The target is a lysozyme from the sawfly Neodiprion.

Target sequence: MSGLIRRGLTATVILAILLTPDSISAKKYTRRELARGLMSLGVSKDDIAMWICIATHESGLDSDAINRCNDDSSWDHGLWQINDKYWVGRNRRGGACGFSAAEVRGDNLANAVQCVRYILDEHRRLQGDGWLAWSVYSDQRHCRGDLSSYVEGCF

Starting binder, a 64-residue minibinder: MDEELKKKVDEAIEKIKELAEELGDERQYYATLAYAFFHNKTPEKRLEFLEKEYEYLKEKHGVE

The site on the target combines loop residues Tyr86, Trp87, Gly95, Ala96 and Cys97 with helical residues Tyr118, Glu122, His123, Arg125, Leu126, Gln127 and Leu132. All structures and effects on binding here are computed, not measured. Each trial changes binder residues in the parent sequence, the best design so far, and is compared with it.

Is there any binding penalty from asparagine in place of Gln28 and glutamate in place of Tyr56? Yes, a large predicted penalty. In the parent sequence, Gln28 on the binder's second helix only grazes the target, while Tyr56 on the third rests against the target's Arg125. The variant has no reliable docked position. Glutamate could in principle pair with arginine, but it gives up the ring's broad packing surface.

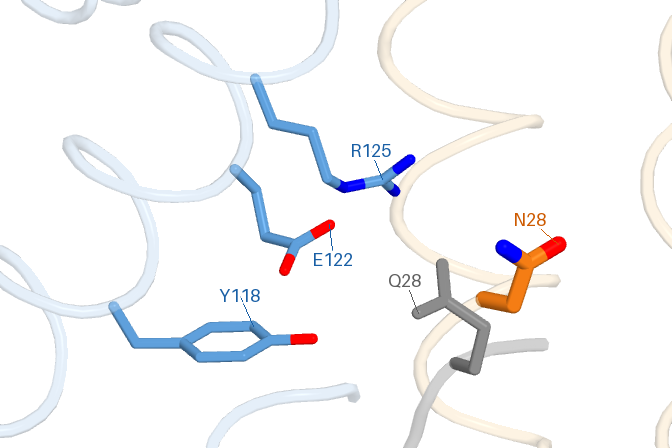
Asparagine in place of Gln28 near the target's Tyr118, Glu122 and Arg125, with the old side chain gray, the new one orange and target residues blue. Here and below, any dashes link polar atoms that lie close in one sampled model; a bond that most other predictions lack is treated as absent in the text.

Does the variant with phenylalanine in place of Leu33 and tryptophan in place of Tyr56 improve binding? No, it is a predicted regression. The new rings keep the old partners, the target's Tyr86 and Arg125 respectively. The binder's Arg27 gains a backbone hydrogen bond to the target's Tyr118 but stops packing against Ala96. These contacts do not clearly explain the decline.

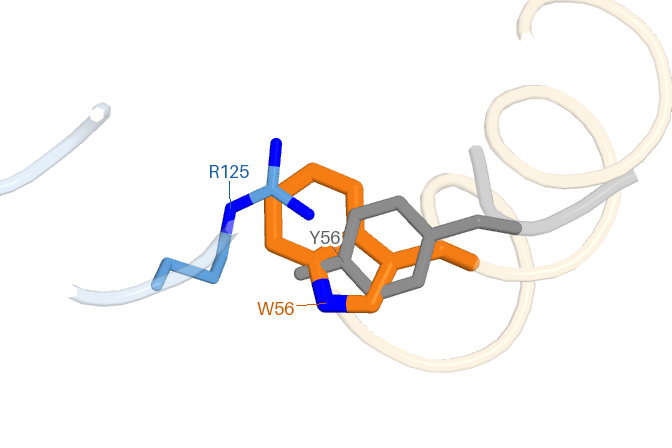
Tryptophan in place of Tyr56 beside the target's Arg125.

How would you rate tyrosine in place of Arg27, tryptophan in place of Leu33, phenylalanine in place of Ala34 and tyrosine in place of Phe38? Very harmful to predicted binding, most likely. No dependable complex emerges. Ala34 normally nestles against the target's Tyr86 and Trp87, and residues 33 and 38 also touch that tyrosine, so the added bulk may crowd the loop.

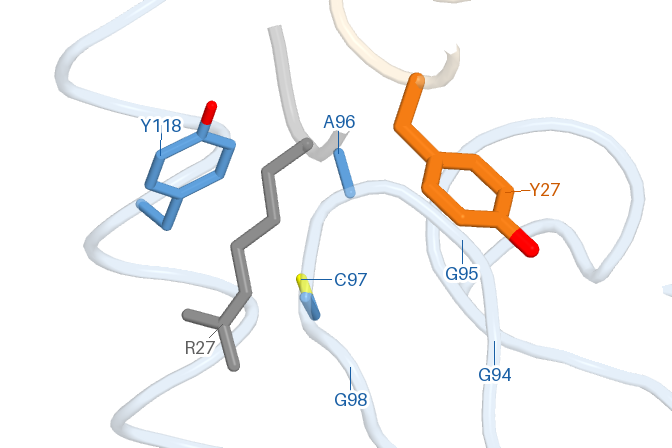
Tyrosine in place of Arg27, with the target's Gly94 through Gly98 and Tyr118.

Do lysine in place of Arg27, glutamine in place of Ala34, tyrosine in place of Phe37 and leucine in place of Phe49 weaken the binder's hold? Yes, the predicted hold is greatly reduced, and the binder's placement becomes uncertain. Glutamine puts a longer, polar side chain where alanine meets the target's aromatic rings, and leucine removes the ring that lies on the target's Leu126. Either could contribute.

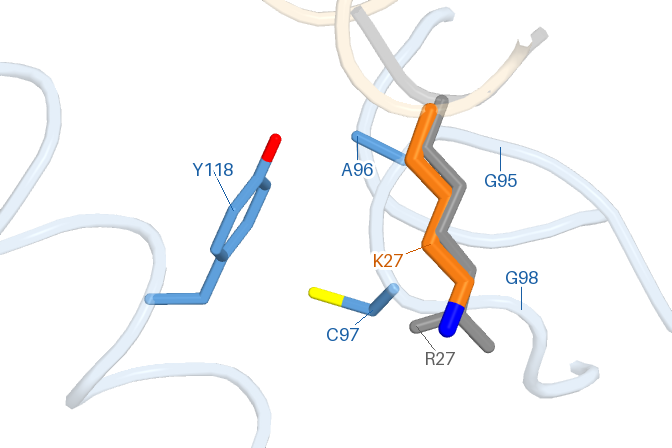
Lysine in place of Arg27, with the target's Gly95 through Gly98 and Tyr118.

Good or bad for binding: methionine in place of Arg27, tyrosine in place of Ala31, serine in place of Phe38 and asparagine in place of His39? Very bad, by prediction, with no convincing docking. Ala31 sits among the target's Trp87, Tyr118 and Glu122, where a tyrosine may not fit. The changes also remove His39, which hydrogen-bonds to the target's His123.

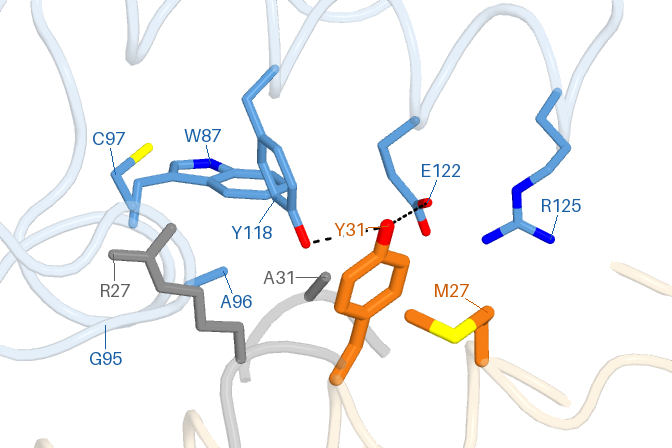
Tyrosine in place of Ala31 and methionine in place of Arg27, near the target's Trp87, Ala96, Tyr118 and Glu122.

Is there a binding penalty from isoleucine in place of Ala34, phenylalanine in place of Tyr35, glutamate in place of Phe49 and isoleucine in place of Tyr56? Yes, a heavy one is predicted, and the complex is poorly defined. The parent's Tyr35 and Phe49 both cover the target's Leu126, a greasy surface ill suited to glutamate. Branched isoleucine may also be too bulky at position 34.

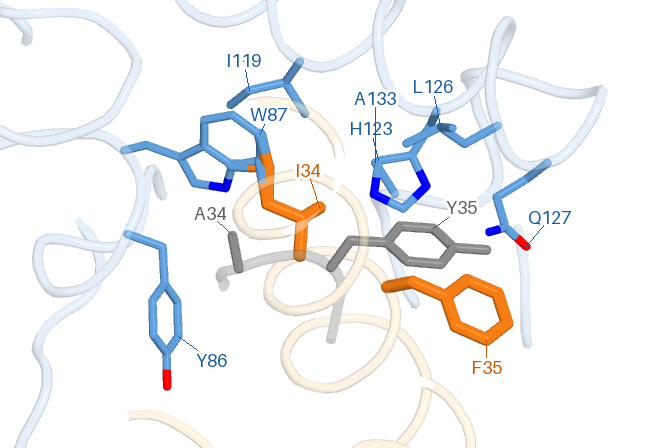
Isoleucine in place of Ala34 and phenylalanine in place of Tyr35, near the target's Tyr86, Trp87, His123 and Leu126.

Does binding improve with threonine in place of Tyr30, phenylalanine in place of Ala31, methionine in place of Ala34 and tyrosine in place of Glu53? No, the prediction is a severe regression with no trustworthy binding position. Both closely packed alanines grow, the ring lying on the target's Tyr86, Gly95 and Ala96 disappears, and Glu53's salt bridge to the target's Arg125 becomes impossible. Their separate costs are unknown.

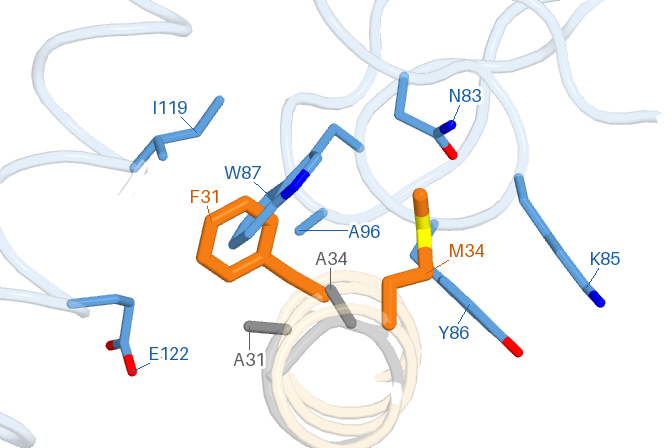
Phenylalanine in place of Ala31 and methionine in place of Ala34, overlaid on the parent's pose near the target's Tyr86, Trp87 and Glu122.

How would you rate lysine in place of Leu23 and tyrosine in place of Phe38? Highly beneficial to predicted binding, most likely. Tyr38 keeps phenylalanine's packing against the target's Asn83 and Tyr86, and its hydroxyl allows hydrogen bonds to Asp72 and Asn83. Position 23, on the first helix, has no lasting target contact before or after. The new bonds look attractive, but lysine could act indirectly, so neither change earns sole credit. Both enter the parent sequence.

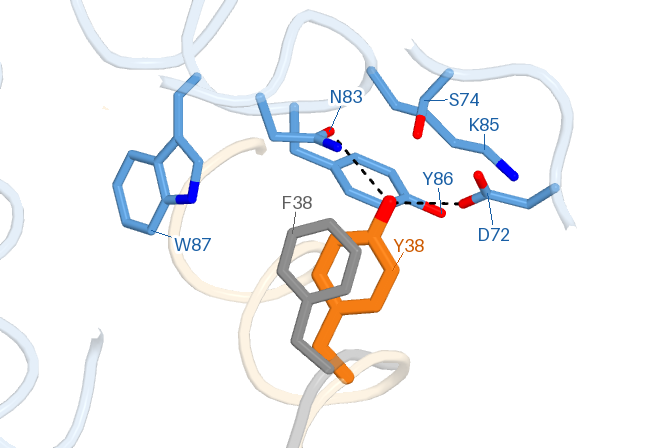
Tyrosine in place of Phe38, near the target's Asp72, Asn83 and Tyr86.

Do leucine in place of Tyr30 and valine in place of Tyr56 loosen the binder's hold? Yes, the modelled hold is much weaker, and no clear docking remains. Tyr30 lies over the target's Gly95 and Ala96, and Tyr56 against its Arg125. Flat rings plausibly cover exposed backbone and arginine better than smaller, branched side chains do.

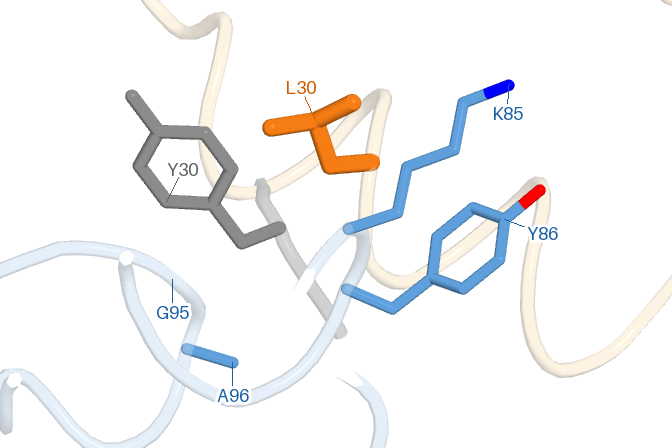
Leucine in place of Tyr30, near the target's Tyr86, Gly95 and Ala96.

Good or bad for binding: aspartate in place of Tyr38 and isoleucine in place of Leu47? Neither, as predicted binding is about the same. Asp38 gives up the tyrosine's hydrogen bonds and packing, and position 47 on the third helix stays out of steady contact. Tyr38's contacts therefore seem dispensable. The parent sequence is retained.

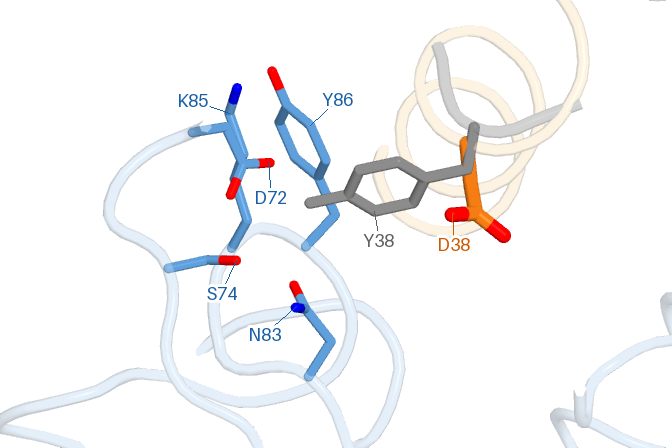
Aspartate in place of Tyr38, near the target's Asp72, Asn83 and Tyr86.

Is there any binding penalty from glutamate in place of Leu5 and aspartate in place of Tyr38? None to speak of is predicted, and no bonus either. Neither new residue touches the target consistently, and neither is adopted here. Losing Tyr38's contacts again costs little, hinting that Lys23 mattered in the earlier gain, though the contacts do not show how.

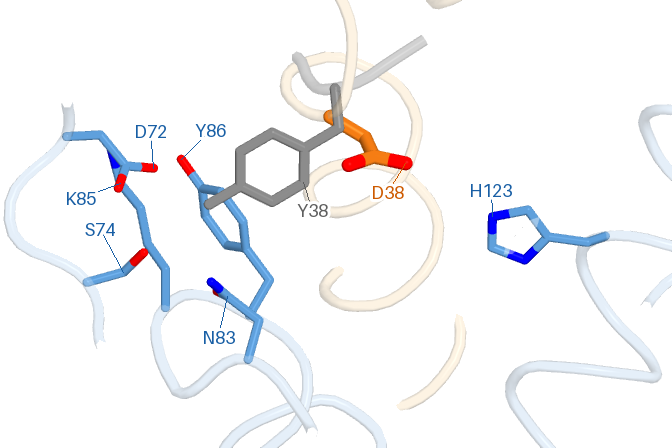
Aspartate in place of Tyr38, with the target's Asp72, Asn83, Tyr86 and His123.

Does the variant with lysine in place of Arg27, proline in place of Ala31, tryptophan in place of Phe37 and lysine in place of Tyr56 bind better? No, it is a major predicted regression and finds no settled position. The parent's Arg27 now hydrogen-bonds to the backbone of the target's Ala96, which lysine may not reproduce. Proline can disrupt the second helix, and Lys56 would bring positive charge toward the target's Arg125.

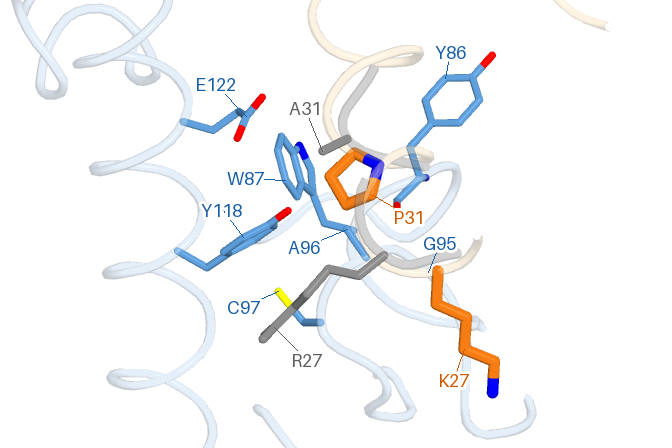
Proline in place of Ala31 and lysine in place of Arg27, overlaid on the parent's pose near the target's Trp87, Ala96 and Tyr118.

How would you rate glutamate in place of Ala31 and tryptophan in place of Tyr35? Very harmful to predicted binding, most likely, and the docking is unreliable. Glutamate would push negative charge into a tight space beside the target's Glu122. Tryptophan may fit less well than tyrosine against the target's His123, Leu126 and Gln127.

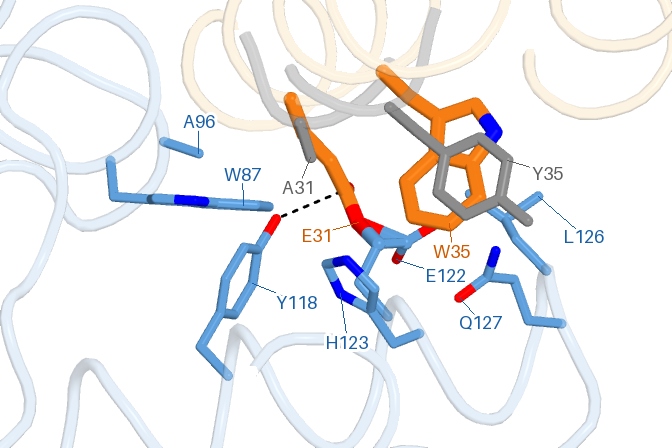
Glutamate in place of Ala31 and tryptophan in place of Tyr35, near the target's Trp87, Glu122, His123 and Leu126.

Do methionine in place of Gln28 and asparagine in place of Phe37 reduce the binder's hold? Yes, the predicted hold falls sharply. In this parent, Gln28 hydrogen-bonds to the target's Glu122; methionine loses that contact, and the binder's Ala31 stops packing there too. Asn37 still touches the target's Tyr86 and adds a hydrogen bond to it, apparently too little compensation.

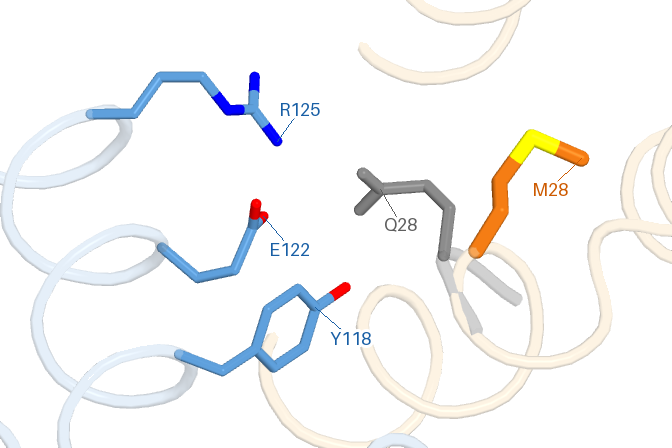
Methionine in place of Gln28, with the target's Tyr118, Glu122 and Arg125.

Good or bad for binding: methionine in place of Ala31, tryptophan in place of Phe37, tryptophan in place of Glu53 and aspartate in place of Tyr56? Very bad in the prediction, which yields no credible complex. Methionine may overfill alanine's niche, while the target's Arg125 loses both its existing salt-bridge partner and its neighboring tyrosine.

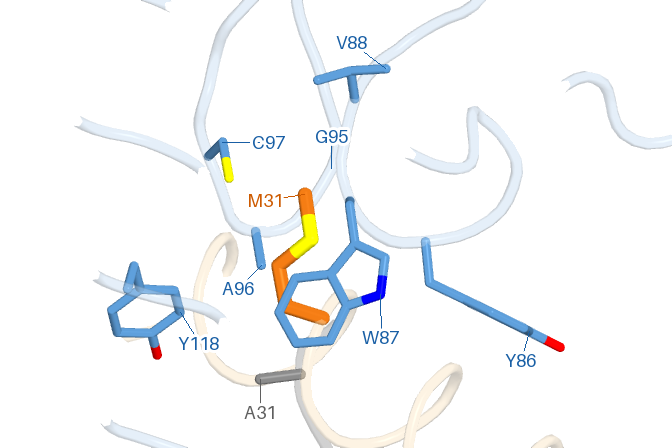
Methionine in place of Ala31, overlaid on the parent's pose near the target's Trp87, Ala96 and Tyr118.

Is there any binding penalty from glutamate in place of Leu5, phenylalanine in place of Tyr30, aspartate in place of Tyr38 and proline in place of Asn40? None; a bonus is predicted. Phe30 keeps the packing on the target's Gly95 and Ala96, so the hydroxyl seems unnecessary. The other new residues make no steady target contact. Since Glu5 with Asp38 was neutral, the gain may involve Phe30 or Pro40, which could stiffen a binder loop. All four changes enter the parent sequence.

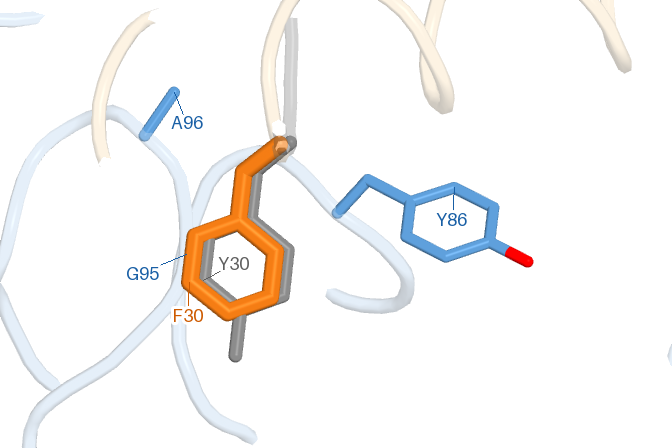
Phenylalanine in place of Tyr30, with the target's Tyr86, Gly95 and Ala96.

Does binding improve with proline in place of Arg27, valine in place of Ala31, phenylalanine in place of Tyr35 and aspartate in place of Glu53? No, a regression is predicted. Val31 keeps alanine's partners, Phe35 additionally reaches the target's Trp87 and Glu122, and His39 gains a hydrogen bond to its Gln127. However, Pro27 loses the bond to the target's Ala96, and shorter Asp53 loses the salt bridge. The binder's Phe37 also leaves the target's Tyr86, and Asp38 approaches the like-charged Asp72. These drawbacks seem to outweigh the gains.

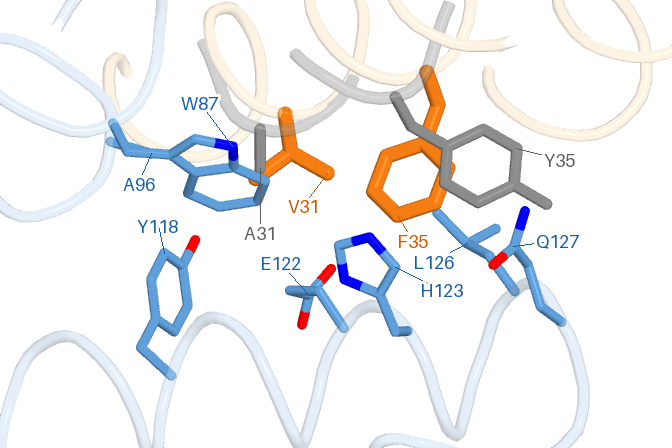
Valine in place of Ala31 and phenylalanine in place of Tyr35, near the target's Trp87, Glu122, His123 and Leu126.

How would you rate serine in place of Ala31 and asparagine in place of Tyr56? Very harmful to predicted binding, most likely. Ser31 keeps alanine's packing and adds hydrogen bonds to the target's Tyr118 and Glu122, while Asn56 only brushes its Arg125. The binder's Glu53 no longer sits near the like-charged Glu122. Lost ring packing, or the cost of burying a hydroxyl, may outweigh these apparent benefits.

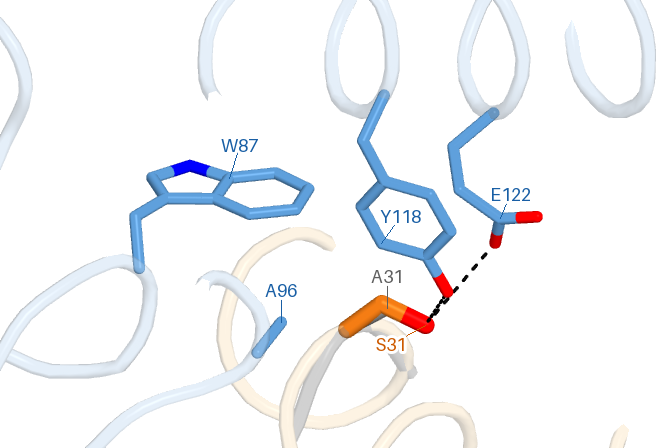
Serine in place of Ala31, with the target's Trp87, Ala96, Tyr118 and Glu122.

The best design carries Glu5, Lys23, Phe30, Asp38 and Pro40. It has a confidently modelled interface and is predicted to bind far better than the start.

Final sequence: MDEEEKKKVDEAIEKIKELAEEKGDERQYFATLAYAFDHPKTPEKRLEFLEKEYEYLKEKHGVE

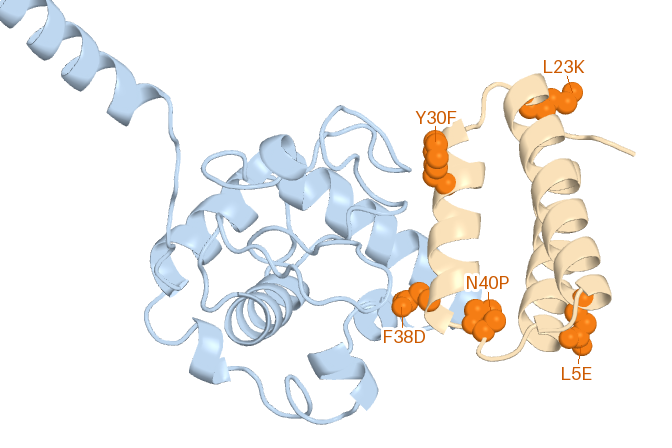
The final complex, with the target pale blue, the binder pale orange and side chains that differ from the start as orange spheres.

For this target, the predictions favor a second helix with small, nonpolar Ala31 and Ala34 against the target's Trp87 and its neighbors. Around them, they favor an aromatic ring at binder position 30 over the target's Gly95 and Ala96, Leu33 and Phe37 against its Tyr86, and Tyr35 along its His123, Leu126 and Gln127. Arg27 and His39 supply hydrogen bonds to the target's Ala96 backbone and His123, and Gln28 is worth keeping near its Glu122. On the third helix, Phe49 covers the target's Leu126, while Glu53 and Tyr56 engage its Arg125. Position 38 tolerates either tyrosine or aspartate.

The predictions argue against enlarging the two alanines, putting polar residues in their places, replacing Tyr56, or trading packing for extra hydrogen bonds. Because every trial combines changes, these are patterns across variants, and the contribution of any single residue remains an inference.